The target is an N-acetyltransferase domain-containing protein from Streptococcus, and the sequence used may represent just one domain. Its site consists of β-strands and the helices beside them. An 83-residue minibinder lays one of its own strands along a target strand and rests a helix nearby.

Target sequence: MYGGAGLYKFDKLSDWMVYLDRLSKDKPVEEGWTATVFLCIRQSDKRMIGICNVRHHLNSLGLLNVSGHIGYSIRPDERKKGYAKVQLRLALLEAKKLGIDKVLVTCADWNIGSERTILANGGVYEDSRLDESTGNMMKRYWINVTERNSI

Starting binder: MKLRFEVLEIIELPSEDGKPVFEMKALVYEEDEDGEIAGTDYDFIVVIASSEEDGPLFVKIEPEDEASQELIDEAIWNDLEED

Here is the predicted structure of the unmutated complex.
Amino acid sequence: MYGGAGLYKFDKLSDWMVYLDRLSKDKPVEEGWTATVFLCIRQSDKRMIGICNVRHHLNSLGLLNVSGHIGYSIRPDERKKGYAKVQLRLALLEAKKLGIDKVLVTCADWNIGSERTILANGGVYEDSRLDESTGNMMKRYWINVTERNSI
Amino acid sequence: MKLRFEVLEIIELPSEDGKPVFEMKALVYEEDEDGEIAGTDYDFIVVIASSEEDGPLFVKIEPEDEASQELIDEAIWNDLEED
């Protein structure tokens, strides 16, 4: 499965097919256009405690229905320490720099921690959509970064 | 074979225009099915995009080329998914 246009970046062939569909858009696709990756690193011990991905455009069904603009994760043993809230806030600042005025952020409907993180950052619920790849219902929230966030 | 990621060193550099600058050294190495290390080593320099007082650094990854970025991305994902 290696060697095809970025295939190893995806757990599933369907996710890779969504990525390829996005590449067929009229807009040029460059590495800096599709997503920017940030690491969340605790300086005191150099531990990578989380990762964040800011996607520049919602130009695929997977992004619009499931993943949104911002995907983030905190290591399991570092959760419930407030890091996710800070990570999302910093990711929203980066999204604003990219010109994204309304940011779509999602969580599985069972993921109370992620939902609390989104709400703490001003998420406004829109709807829920099925992630066919996992079977999860994904709650979709919008955050308005030009009017909501105080930097 | 499974790629792994480890941060070795973070060095604060002089800030310009109020933007914090850090140099991060990290190791990407290969781990076989038996847990033995068969290494490919990478160093890279990053510039942080933002931070909060007493909080973690929010570090943008800027690999030297696409091939390095793909290896680093895989190693990071593997590291974060490990419990």

All structures and effects here are computed, and none has been confirmed by experiment. Each trial mutates the parent, meaning the best binder so far, and is compared with it.

## Trial 1: p.Glu9Tyr

Glu9, on the binder's first strand, only grazes target Lys46. The p.Glu9Tyr variant is predicted to be a worse binder than the parent. It has no reliable pose. Losing a negative charge near the lysine may matter, but so faint a contact explains little.

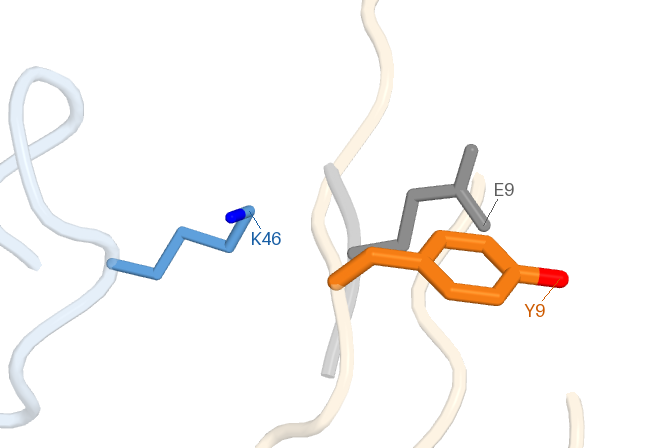
The p.Glu9Tyr site near target Lys46, with the old side chain gray, the new one orange and target residues blue. The close-ups each come from a single predicted structure, whose polar contacts are dashed; the discussion ignores those that don't recur across predictions.

## Trial 2: p.Phe5Leu

On the same binder strand, Phe5 lies against target Leu39 and Met48. In the model, p.Phe5Leu destabilizes the complex. The variant cannot be placed with confidence. Leucine is also hydrophobic, but it may be too small to cover this patch as the ring does.

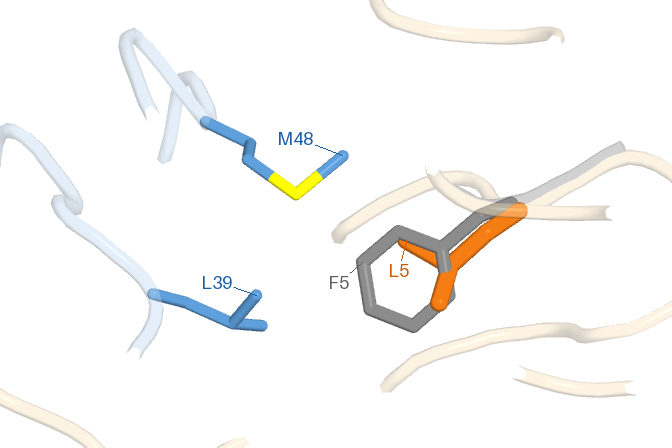
The p.Phe5Leu site beside target Leu39 and Met48.

## Trial 3: p.Phe58Ile

Phe58, on the binder's fifth strand, sits among target Phe38, Cys52, Leu90, Ala91 and Glu94. With p.Phe58Ile, the binder's predicted hold is far weaker. No dependable pose emerges. A short, branched side chain probably cannot fill this pocket between strand and helix.

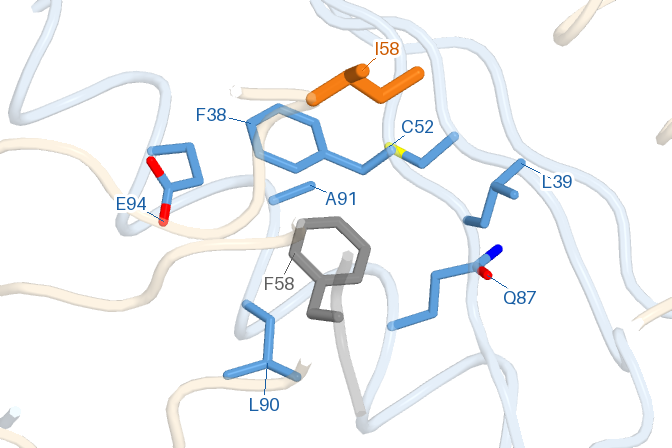
The p.Phe58Ile site among target Phe38, Cys52, Leu90, Ala91 and Glu94.

## Trial 4: p.Pro56Ile

Binder Pro56, also on the fifth strand, touches target Cys40 and Tyr83. The p.Pro56Ile variant's modelled grip is tighter than before. The pose shifts, and Ile56 meets target Arg42, Tyr83 and Val86. Binder Ile10 and Phe22 reach target Gln43, and binder Ser51 hydrogen-bonds to target Glu94, although binder Glu52 loses its salt bridge to target Arg89. Isoleucine likely suits a strand better than proline and offers more nonpolar surface. This variant becomes the parent.

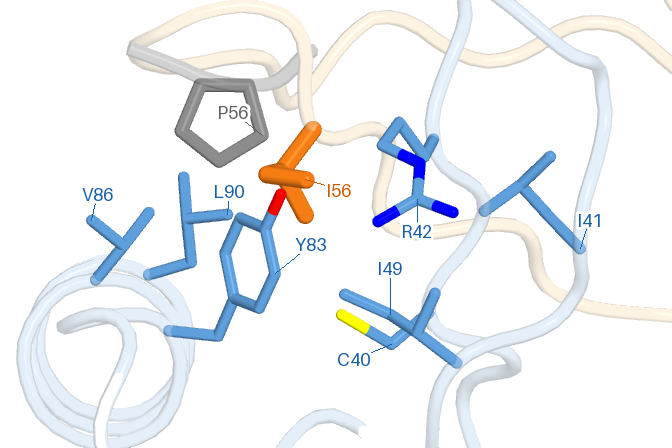
The p.Pro56Ile site with target Cys40, Arg42, Tyr83 and Val86.

## Trial 5: p.Asp73Pro

Asp73, in the binder's helix, brushes target Leu13. The p.Asp73Pro variant is expected to bind worse. Pro73 packs against target Leu13 and Met17, but binder Leu80 leaves target Arg75. Proline cannot donate a backbone hydrogen bond, so it may distort the helix enough to outweigh the added packing.

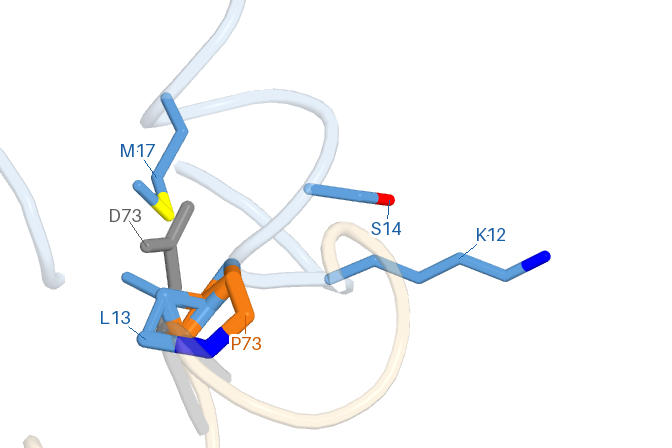
The p.Asp73Pro site near target Leu13 and Met17.

## Trial 6: p.Ile76Met

Further along the binder helix, Ile76 rests on target Leu39 and Met48. What p.Ile76Met produces is weaker predicted binding. In a shifted pose, Met76 touches target Val37, Leu39 and Ile51. Binder Asp79 loses its backbone hydrogen bond to target Arg75, and binder Lys19 comes near the like-charged target Lys97. The longer side chain may unseat the helix.

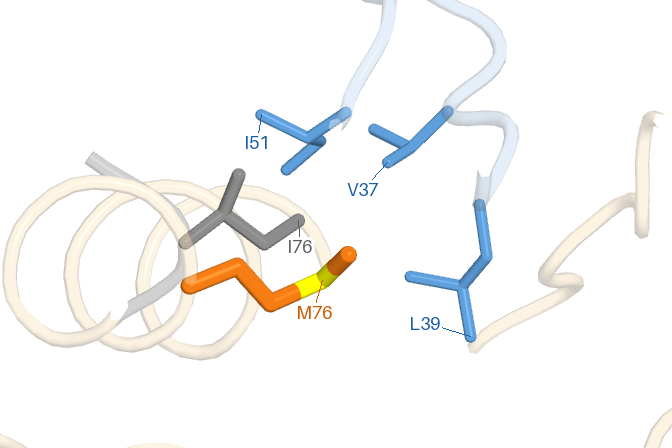
The p.Ile76Met site with target Val37, Leu39 and Ile51.

## Trial 7: p.Trp77Met

The next residue of the binder helix, Trp77, contacts target Ile51. The p.Trp77Met variant is computed to be a better binder than the parent. The pose adjusts, and Met77 lies against target Met17. A slim, flexible side chain may settle here more easily than a rigid indole, though the exchanged contact hardly explains the gain. The mutation is carried forward.

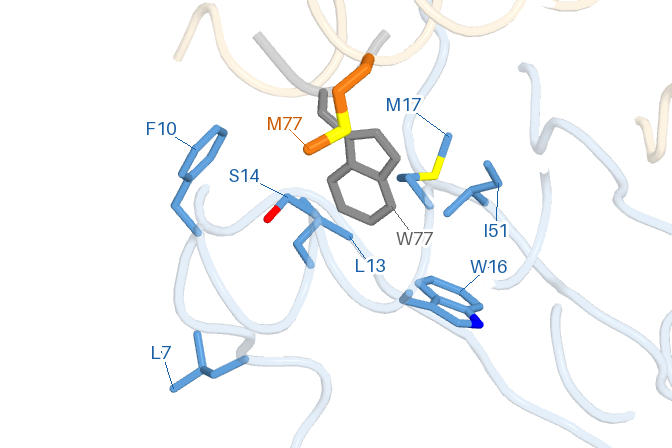
The p.Trp77Met site with target Phe10, Trp16, Met17 and Ile51.

## Trial 8: p.Glu52Asp and p.Glu53Asp

On the binder's fourth strand, Glu52 skims target Gln43 and Leu90, while Glu53 lies along target Val86, Arg89 and Leu90 and forms a salt bridge with the arginine. Together, p.Glu52Asp and p.Glu53Asp greatly destabilize the predicted complex. Asp52 takes over the salt bridge, and Asp53 has no lasting contact. Binder Ser50 and Ser51 lose their hydrogen bonds to target Lys97 and Glu94. The shorter acids may pull this segment out of position, but their effects cannot be separated.

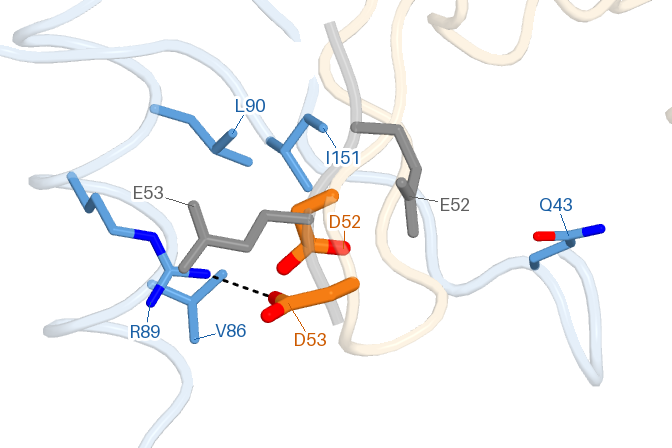
The p.Glu52Asp and p.Glu53Asp sites near target Val86, Arg89 and Leu90.

## Trial 9: p.Val59Phe

Val59, on the binder's fifth strand, forms a backbone hydrogen bond with target Leu39. With p.Val59Phe, the modelled hold is weaker. Phe59 keeps that bond and adds packing against target Ile41, but the pose moves, and binder Val7, Leu8 and Ile10 lose contacts with target Ile41, Lys46 and Gln43, respectively. The ring seems to displace the first strand.

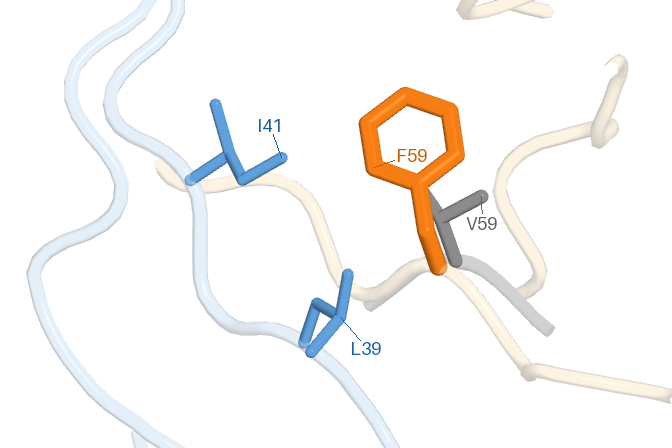
The p.Val59Phe site beside target Leu39 and Ile41.

## Trial 10: p.Phe22His

Phe22, on the binder's second strand, leans against target Gln43. The p.Phe22His variant's predicted grip is much looser. His22 hardly reaches the glutamine, binder Ile10 loses it too, and binder Ser50 leaves target Phe38 and Lys97. The smaller, more polar ring probably gives less support to the packing around target Gln43.

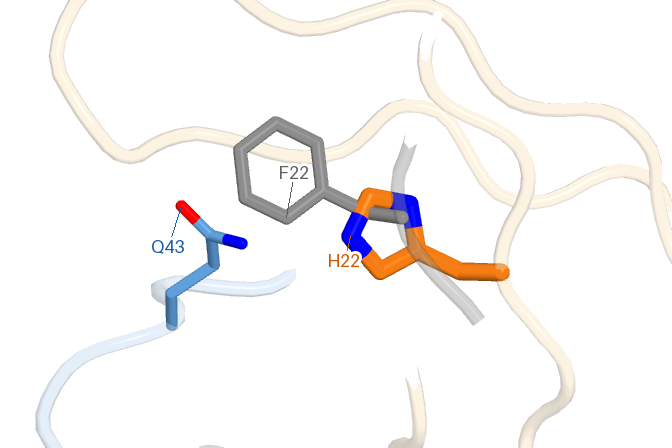
The p.Phe22His site next to target Gln43.

## Trial 11: p.Glu52Leu

Binder Glu52 makes only glancing contact with target Gln43 and Leu90. The p.Glu52Leu variant is expected to bind far worse. Leu52 just brushes target Gln43, while binder Ile10 loses target Lys46 and binder Ser50 loses target Phe38 and Lys97. Glutamate may help shape this part of the binder, since its direct contacts do not account for so large an effect.

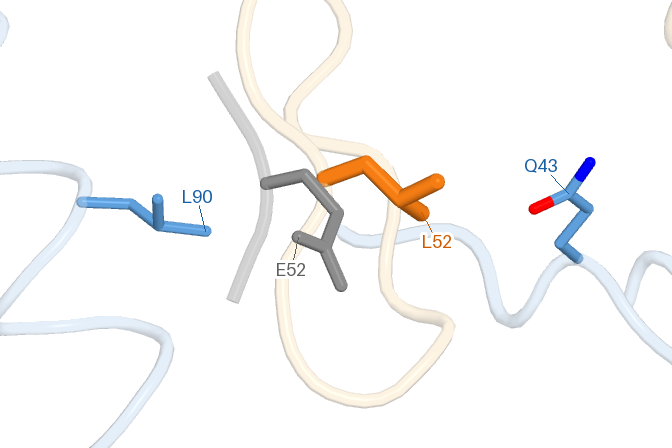
The p.Glu52Leu site near target Gln43 and Leu90.

## Trial 12: p.Ile76Trp

In the parent's helix, Ile76 still covers target Leu39 and Met48. What p.Ile76Trp produces is much weaker computed binding. Trp76 spreads over target Met48 through Ile51, reaches Arg75 and hydrogen-bonds to Ser73. However, the pose shifts, and binder Ser50 and Ser51 lose their hydrogen bonds to the target. As with methionine, a side chain that reaches further appears to gain local contacts at the expense of the overall fit.

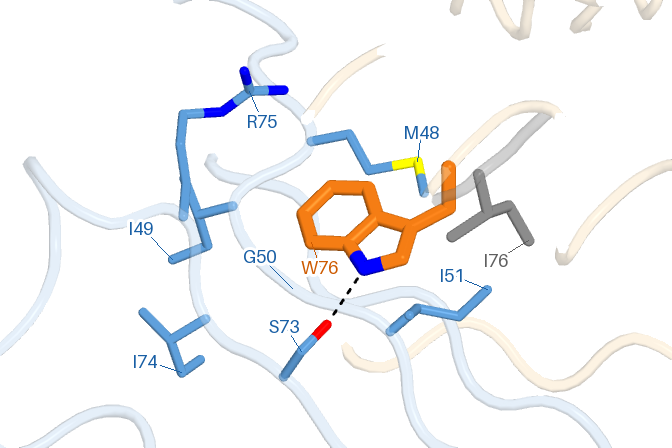
The p.Ile76Trp site with target Met48, Ile51, Ser73 and Arg75.

## Trial 13: p.Leu57Phe

Leu57, on the binder's fifth strand, pairs through its backbone with target Ile41 and touches target Gln43. The p.Leu57Phe variant is predicted to be a far worse binder than the parent. Phe57 keeps both contacts and also packs against Ile41. In the altered pose, binder Val7 loses target Ile41 and Lys46, and binder Leu8 loses its backbone hydrogen bond to Lys46. The ring probably crowds the first strand.

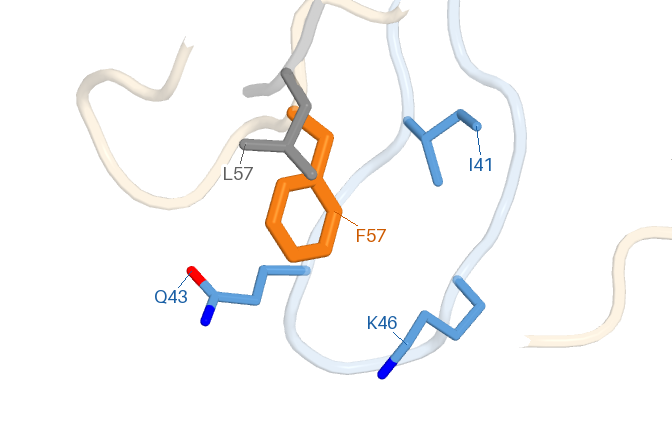
The p.Leu57Phe site with target Ile41, Gln43 and Lys46.

## Trial 14: p.Ser50Gln and p.Val59Leu

Ser50, on the binder's fourth strand, touches target Phe38 and makes a backbone hydrogen bond to target Lys97, while binder Val59 pairs with target Leu39. Combining p.Ser50Gln with p.Val59Leu strongly destabilizes the modelled complex. Gln50 trades its contacts for target Glu94, and Leu59 adds target Ile41. Binder Val7 and Leu8 lose contacts, much as with Phe59. Crowding is plausible, but either mutation could be responsible.

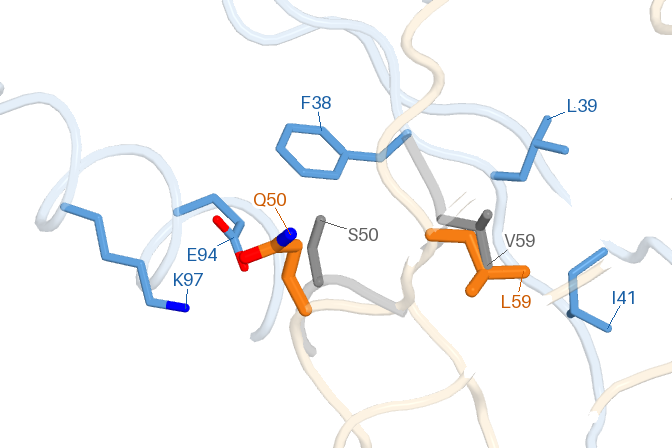
The p.Ser50Gln and p.Val59Leu sites with target Phe38, Leu39, Ile41, Glu94 and Lys97.

## Trial 15: p.Ile10Ser and p.Glu66Trp

Ile10, on the binder's first strand, packs against target Gln43 and Lys46, whereas Glu66 in its helix has no stable contact. With p.Ile10Ser and p.Glu66Trp, the predicted hold is far weaker. Ser10 makes no persistent contact, and Trp66 only grazes target Asp21. The pose changes, and binder Val7 and Leu8 lose target Lys46. Removing the isoleucine may loosen the strand, although the tryptophan could contribute too.

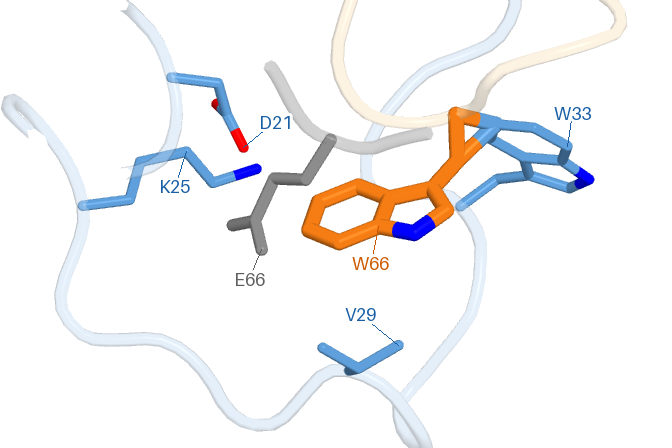
The p.Glu66Trp site near target Asp21, Lys25 and Trp33.

## Trial 16: p.Phe58Pro and p.Leu80Val

Binder Phe58 fills its pocket, which in this parent also includes target Cys40 and Gln87. Leu80, in the binder helix, covers target Met48, Gly50, Ile51 and Arg75. With p.Phe58Pro and p.Leu80Val, the computed grip is much looser. The model finds no trustworthy pose. Removing the ring fits the result with Ile58, and proline may also disturb the strand, but valine's share is unknown.

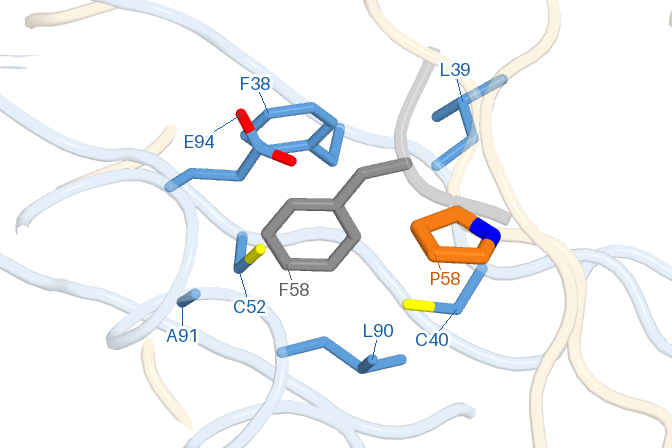
The p.Phe58Pro site among target Phe38, Cys40, Cys52 and Leu90.

## Trial 17: p.Lys60Phe and p.Glu81Leu

Lys60, in the loop after the binder's fifth strand, lies on target Thr36 and Phe38. Glu81, in the binder helix, has no regular partner. The variant with p.Lys60Phe and p.Glu81Leu is expected to bind better. Phe60 keeps the lysine's partners and Leu81 reaches target Phe10, although binder Met24 and Leu80 lose target Ile41 and Arg75, respectively. Both mutations replace a charge with a nonpolar group beside an aromatic ring, so either or both may help. The pair passes into the parent.

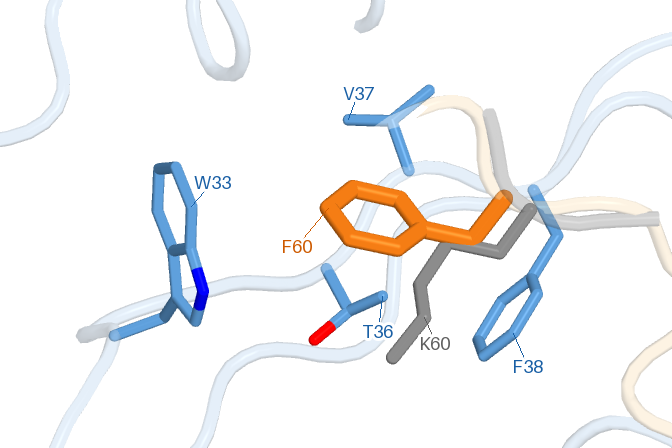
The p.Lys60Phe site beside target Thr36 and Phe38.

## Trial 18: p.Ile61Glu

In the same binder loop, Ile61 rests against target Leu39. What p.Ile61Glu produces is far weaker predicted binding. Glu61 finds no steady partner, the pose shifts, and binder Phe5 also loses target Leu39. A carboxylate, which is costly to strip of water, probably cannot join this hydrophobic cluster.

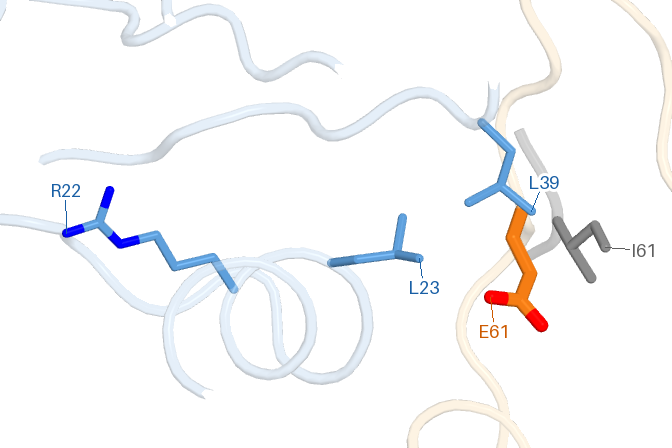
The p.Ile61Glu site near target Arg22, Leu23 and Leu39.

## Trial 19: p.Val59Ala

Binder Val59 still pairs through its backbone with target Leu39. The p.Val59Ala variant is modelled as a worse binder than the parent. The backbone bond survives, and binder Phe5 and Met24 gain target Met48 and Ile41, respectively, but binder Ser50 loses target Phe38 and Lys97. Since larger residues also fare worse, valine may offer the best-fitting volume, along with a branched shape that favors strands.

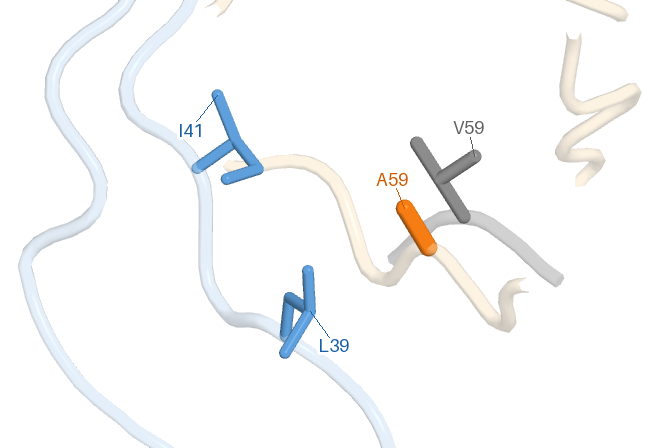
The p.Val59Ala site beside target Leu39 and Ile41.

## The resulting design

The best design comes from trial 17 and carries p.Pro56Ile, p.Lys60Phe, p.Trp77Met and p.Glu81Leu. It is predicted to bind far better than the starting binder, with a confidently modelled interface.

Final binder: MKLRFEVLEIIELPSEDGKPVFEMKALVYEEDEDGEIAGTDYDFIVVIASSEEDGILFVFIEPEDEASQELIDEAIMNDLLED

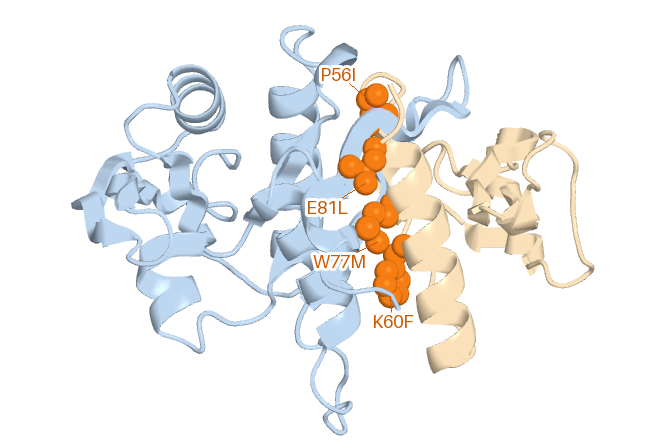
The whole final complex, with the target pale blue, the binder pale orange and side chains that differ from the start as orange spheres.

## What the target asks of a binder

The predictions favor a binder strand paired with target Leu39 and Ile41 through the backbones of Val59 and Leu57. On that strand, they favor phenylalanine at 58 for the pocket lined by target Phe38, Cys52 and Leu90, isoleucine at 56 against target Tyr83 and Val86, and medium-sized aliphatic side chains at 57 and 59.

Around it, the preferred side chains are mostly nonpolar. Binder Phe5, Ile61 and Ile76 cover target Leu39, and binder Ile10 and Phe22 meet target Gln43. Binder Met77 ends up against target Phe10 and Trp16, while binder Leu80 covers target Met48 and Ile51. Binder Phe60 and Leu81 are favored as a pair.

Polar contacts complete the modelled interface: binder Ser50 and Ser51 with target Lys97 and Glu94, binder Glu53 and Asp54 with target Arg89, and binder Asp79 with target Arg75. Glutamate is also preferred at binder positions 9 and 52, despite little direct contact.

The predictions disfavor smaller replacements for binder Phe5, Phe22 or Phe58, an acid at 61, proline at 73, alanine at 59, and added bulk at 57, 59 or 76, where new local contacts come with losses elsewhere.